A nanobody against an ABM domain protein, edit by edit

The surface this nanobody covered was a mostly helical patch, with some neighbouring strand residues, on a eukaryotic ABM domain-containing protein. It mixed hydrophobic side chains with lysines and aspartates. All structures and binding effects described here came from prediction, and none was measured.

Target sequence: MGTGVFVTVTVPADKVEEFLKVMEADVKGSRAEKGCQRFDLLDLGDNKFSFYEVYEDADAMAHHKTLPHYKGWADFKAANMDTVGASQTVVKFATAGPFP

Starting nanobody: EVQLVESGGGLVQAGESLRLSCAASGSIFNIDFIGWYRQPPGKQREGVAAITDDGTGNYAESVKGRFAISKANAKNTVYLQMNSLRPEDTAVYYCKVTTMFFGYWGQGTQVTVSS

Numbering runs sequentially along each chain, without an antibody scheme. In the binder's CDR1, Asn30 lay against target Lys65, Asp32 hydrogen-bonded to Tyr70 and paired with Lys77, and Phe33 rested on Lys77, Ala78 and Met81. CDR2 covered the target helix from Lys71 to Ala79, while CDR3 reached target Val5, Met61, Lys65, Gln88 and Lys92. Each trial edited the current lead, the best design up to that point, and was compared with it. Edited positions always belong to the binder.

Trial 1 changed Phe33 to Leu, Thr52 to Gly and Phe101 to Leu, and the predicted complex was less stable. Thr52 had touched target Asp75, and Phe101 had covered Val5, Met61 and Lys92. All three side chains shrank, but the variant could not be placed reliably, leaving the cause open.

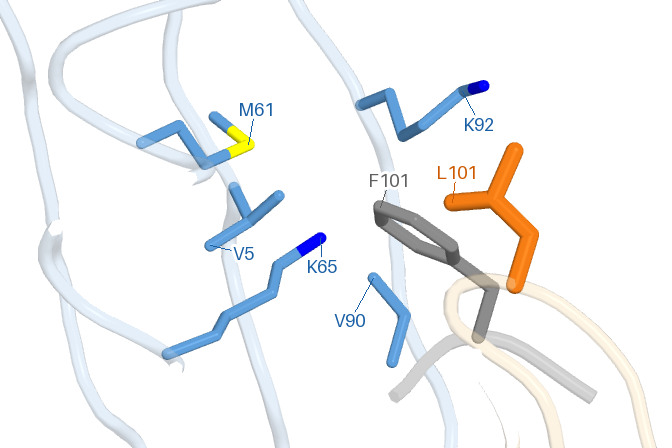
Phe101 to Leu, overlaid on the earlier pose near target Val5, Met61 and Lys92, with the old side chain gray, the new one orange and target residues blue. Here and below, any dashes link polar atoms that lie close in one sampled model; the description keeps to bonds found in a majority of the models.

Carrying Gly57 to Ala in trial 2, the binder roughly matched the current lead in predicted strength. Neither residue at this CDR2 position steadily touched the target, although binder Met100 lost contact with target Val5. The starting design stayed.

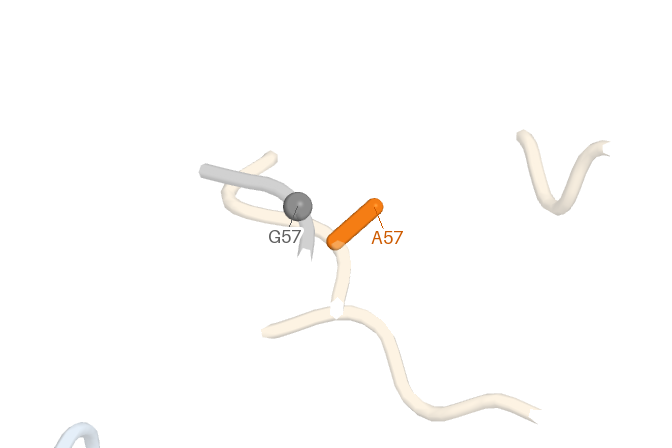
Gly57 to Ala, with no target residue close enough to draw.

With Asp32 to Val, Ala50 to Val and Phe101 to Trp in trial 3, the modelled complex seemed more loosely bound. No dependable arrangement emerged. Valine cannot reproduce the polar bonds of Asp32, and extra bulk at position 50 may have crowded target Ala78 and Met81.

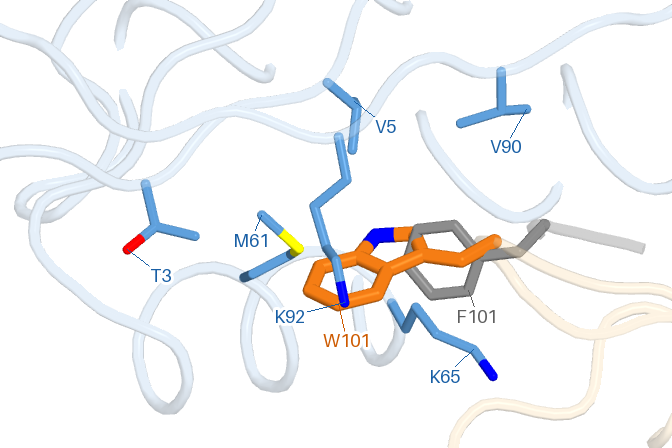
Phe101 to Trp near target Val5, Met61 and Lys92.

Following Asn30 to Asp, Asp32 to Asn and Phe33 to Trp in trial 4, computed stability fell. Asparagine lacks the charge that paired with target Lys77, and tryptophan needs more room against the helix. Either could have mattered, but the binding geometry was uncertain.

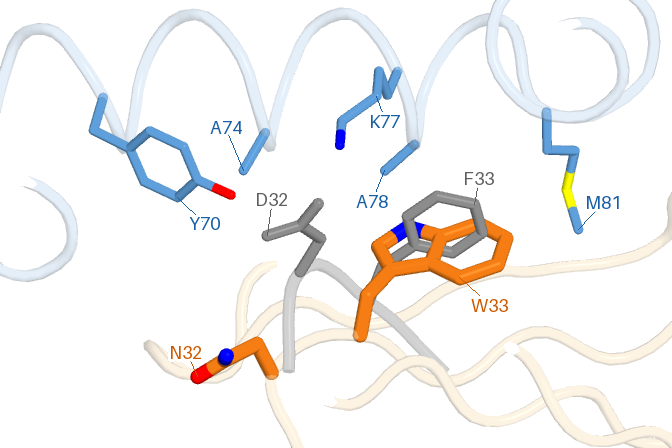
Phe33 to Trp and Asp32 to Asn, overlaid near target Tyr70, Lys77 and Met81.

Trial 5 combined Asp54 to Gly, Gly57 to Ala and Asn58 to His, giving a far stronger predicted interaction. His58 kept the asparagine's contacts with target Ala78 and Ala79 and added a hydrogen bond to Asp75. Gly54 gave up a salt bridge to target Lys71 but also removed a negative charge near Asp75. Since Ala57 alone had changed little, I would suspect the new bond, the relieved repulsion or both. This became the current lead.

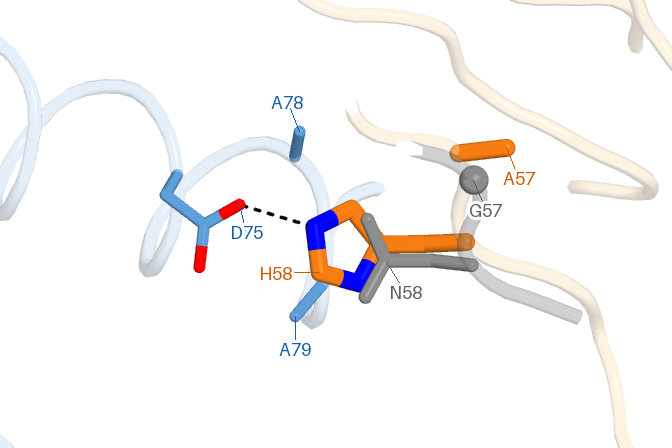
Asn58 to His and Gly57 to Ala beside target Asp75, Ala78 and Ala79.

With Phe33 to Gly alone in trial 6, binding looked far looser in the prediction. The variant had no trustworthy placement. Removing the ring presumably uncovered the nonpolar surface formed by target Ala78, Met81 and the stem of Lys77.

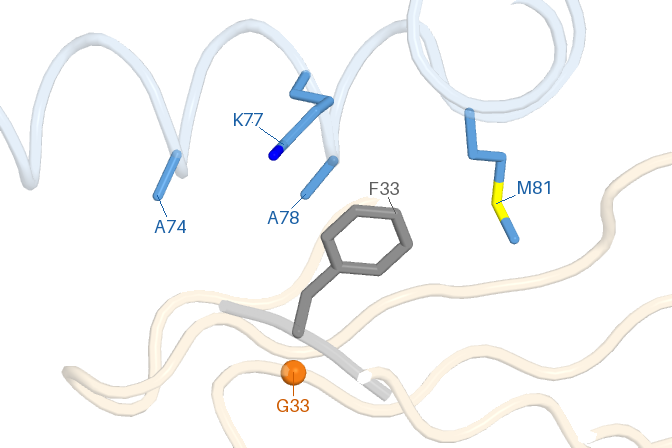
Phe33 to Gly, overlaid near target Lys77, Ala78 and Met81.

Following Asp32 to Asn, Phe33 to Ile and Phe101 to His in trial 7, the complex was predicted to be far less stable. Its geometry was unresolved. The edits removed both the charge and the ring facing target Lys77 and put a more polar group by Met61, so no single edit could be blamed.

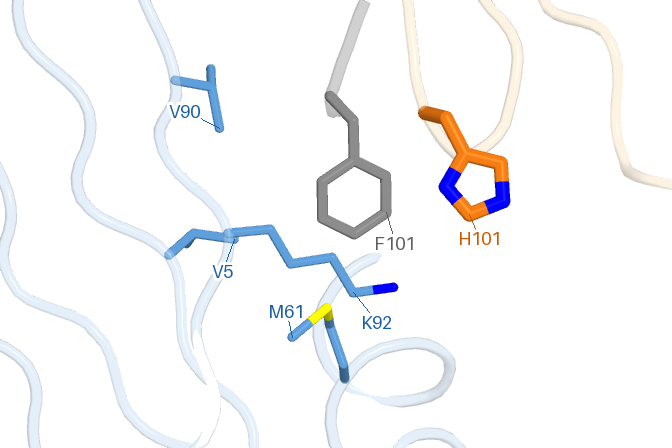
Phe101 to His, overlaid near target Val5, Met61 and Lys92.

Carrying Gly35 to Ile in trial 8, the binder had a far weaker computed interaction. Gly35 had only grazed target Met81. The variant's placement was unclear, but a branched side chain may have taken the methionine's space or disturbed the binder's own packing.

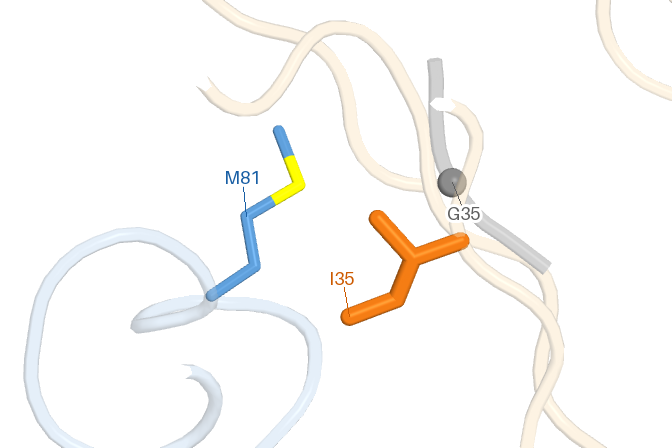
Gly35 to Ile next to target Met81.

With Asn30 to Gln, Phe33 to Glu and Met100 to Leu in trial 9, the modelled complex seemed far more loosely bound. Met100 had lain against target Met61 and Lys65. No clear binding mode remained, and putting a charge on the nonpolar patch under Phe33 was one plausible cause.

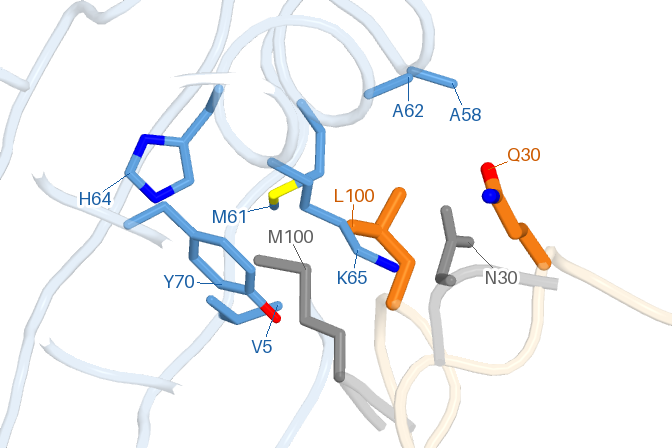
Met100 to Leu and Asn30 to Gln near target Met61, Lys65 and Tyr70.

Following Ile31 to Pro, Phe33 to Leu and Met100 to Arg in trial 10, predicted stability dropped sharply. Ile31 had made no lasting contact, but proline could have distorted CDR1, while arginine brought positive charge toward target Lys65. The ring at position 33 went too, and the uncertain structure could not separate these effects.

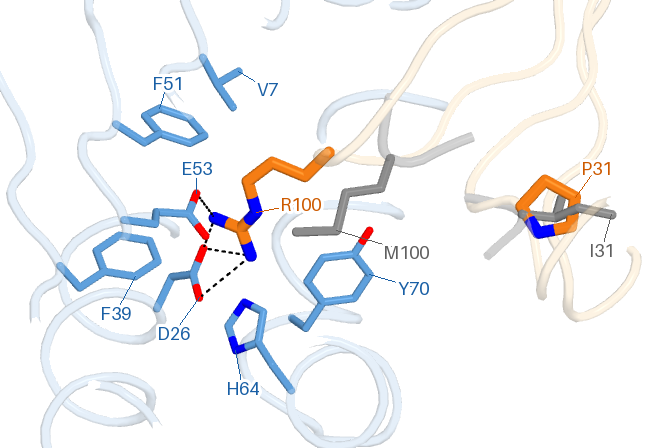
Met100 to Arg and Ile31 to Pro, with target Glu53, His64 and Tyr70.

Carrying Asp32 to Glu, Thr52 to His and Phe101 to Ala in trial 11, the binder was expected to bind far more weakly. It found no convincing position. Glutamate kept the charge but may have been too long for target Tyr70 and Lys77, histidine added bulk by Asp75, and alanine offered little packing surface.

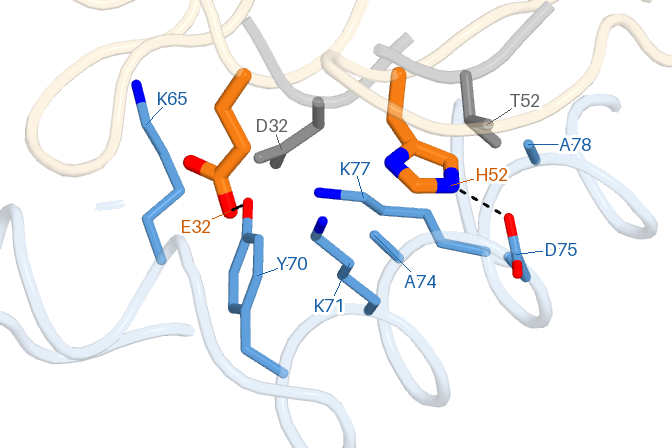
Asp32 to Glu and Thr52 to His near target Tyr70, Asp75 and Lys77.

With Phe33 to Ala in trial 12, the prediction pointed to far looser binding. As with glycine, the orientation was doubtful. A methyl group apparently could not replace the ring across target Lys77, Ala78 and Met81.

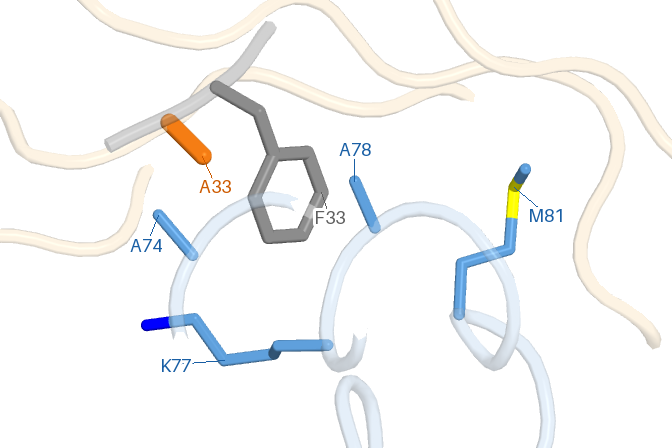
Phe33 to Ala beside target Lys77, Ala78 and Met81.

Following Asp32 to Pro, Phe33 to Tyr and Phe101 to Trp in trial 13, the computed complex was far less stable. Tyrosine preserved the ring, but proline removed the side chain bonding to target Tyr70 and Lys77. With no settled structure and several edits, this said little about tyrosine itself.

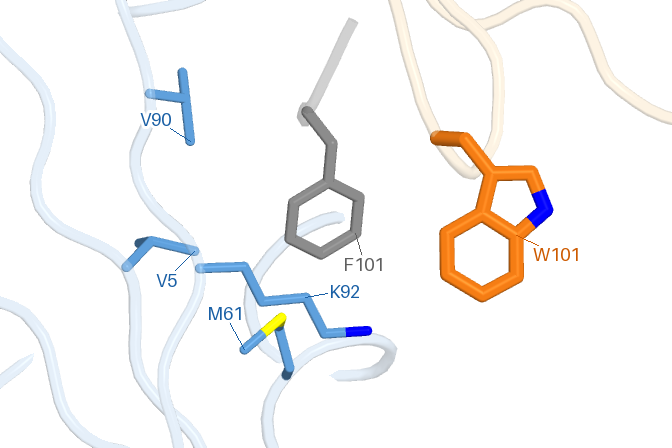
Phe101 to Trp, overlaid near target Val5, Met61 and Lys92.

Carrying only Phe101 to Leu in trial 14, the binder formed a stronger predicted interaction and became the current lead. Leucine kept the contact with target Lys92 but lost those with Val5 and Met61, so the contacts did not explain the gain. It suggested that the loss in trial 1 came from positions 33 or 52, although the background differed.

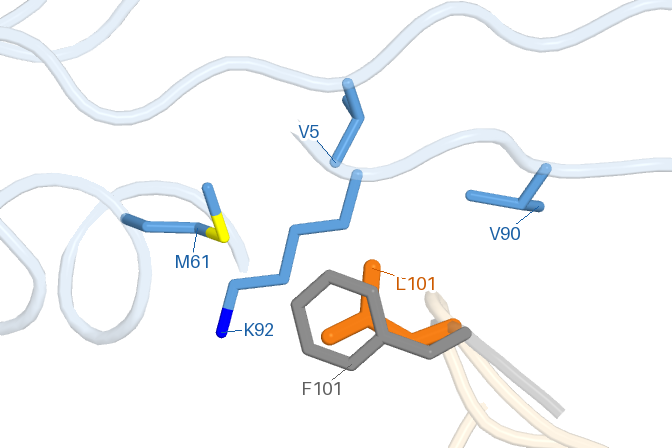
Phe101 to Leu near target Val5, Met61 and Lys92.

With Thr52 to Ala, His58 to Met and Thr99 to Tyr in trial 15, the modelled complex seemed far looser. The first two edits replaced the polar side chains meeting target Asp75, and the third added bulk where threonine had just brushed Lys77 and Gln88. Either change might explain why the variant could not be located with confidence.

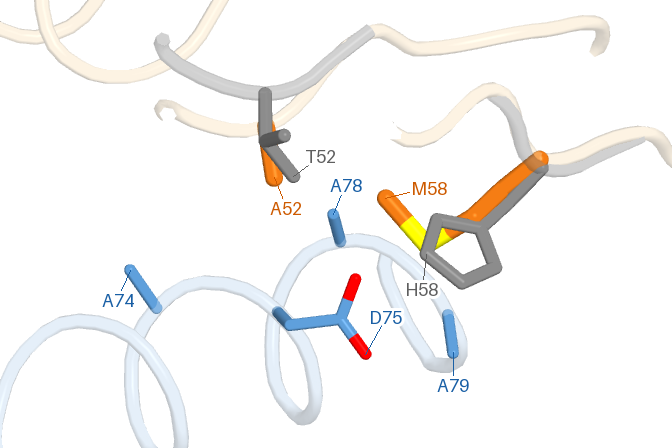
His58 to Met and Thr52 to Ala, overlaid near target Asp75, Ala78 and Ala79.

Following Ile28 to Leu, Asn30 to Asp and Gly54 to Gln in trial 16, predicted stability rose. Gln54 reached target Lys71 without restoring the negative charge near Asp75, and the unedited binder Asp53 gained a salt bridge to that lysine. Asp30 touched target Lys65 more lightly than asparagine had, and position 28 still made no steady contact. None was tested alone, and all three entered the current lead.

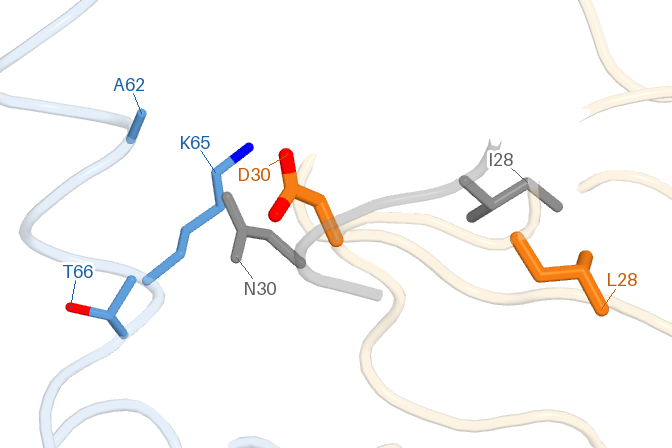
Asn30 to Asp and Ile28 to Leu near target Ala62, Lys65 and Thr66.

Carrying Asp30 to Pro, Asp32 to Met and Ala50 to Pro in trial 17, the binder had a far weaker predicted interaction. Its placement was unreliable. Methionine could not form the salt bridge to target Lys77, and the prolines may have strained the backbone, including where Ala50 had met Ala78 and Met81.

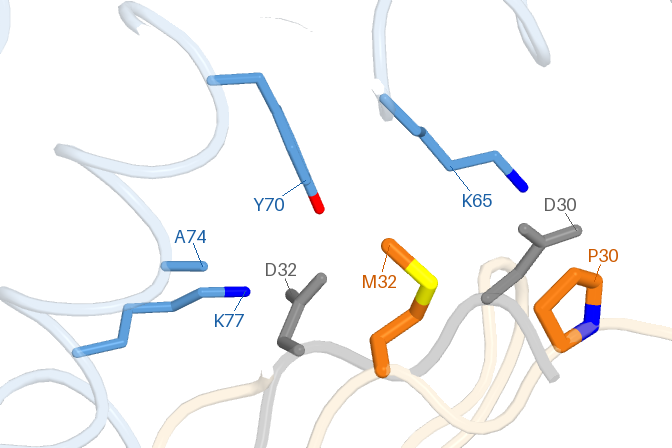
Asp32 to Met and Asp30 to Pro, overlaid near target Lys65, Tyr70 and Lys77.

With Asp30 to Pro alone in trial 18, the computed complex seemed more loosely bound. Both residues only skimmed target Lys65, so the contacts gave no explanation. Lost attraction to the lysine or a stiffer loop were possibilities.

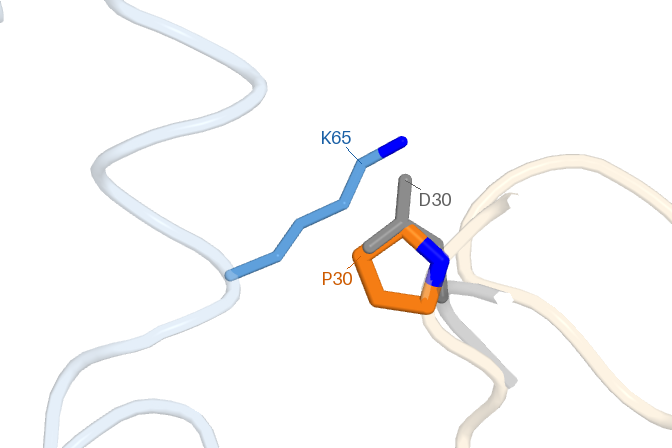
Asp30 to Pro beside target Lys65.

The best design was therefore the one from trial 16, with a confidently modelled interface and far better predicted binding than the start. It carried Ile28 to Leu, Asn30 to Asp, Asp54 to Gln, Gly57 to Ala, Asn58 to His and Phe101 to Leu.

Final nanobody: EVQLVESGGGLVQAGESLRLSCAASGSLFDIDFIGWYRQPPGKQREGVAAITDQGTAHYAESVKGRFAISKANAKNTVYLQMNSLRPEDTAVYYCKVTTMLFGYWGQGTQVTVSS

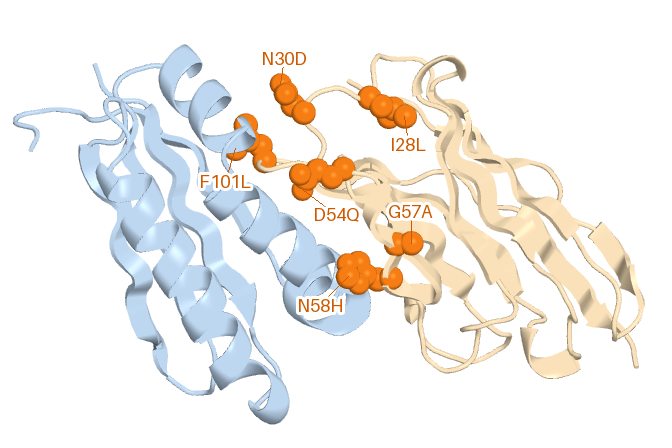
The final complex, with the target pale blue, the binder pale orange and the changed side chains as orange spheres.

For this target, the predictions favored nonpolar cover over Ala78 and Met81, supplied by binder Phe33, Ala50 and Tyr37, with Gly35 left small and the Gly47 backbone bonding to target Asp82. Around that patch they favored matched polar groups: binder Asp32 for target Tyr70 and Lys77, Asp53 and a neutral Gln54 for Lys71, and Thr52 and His58 for Asp75. In CDR3, Met100 lay against target Met61, Lys65 and Tyr70, and leucine was preferred to phenylalanine at position 101. The clearest things to avoid were a tiny residue at binder position 33, isoleucine's bulk at 35 and, less severely, proline at 30. Replacing Asp32 or putting an acid at 54 also looked unfavorable, though that evidence came only from combined edits.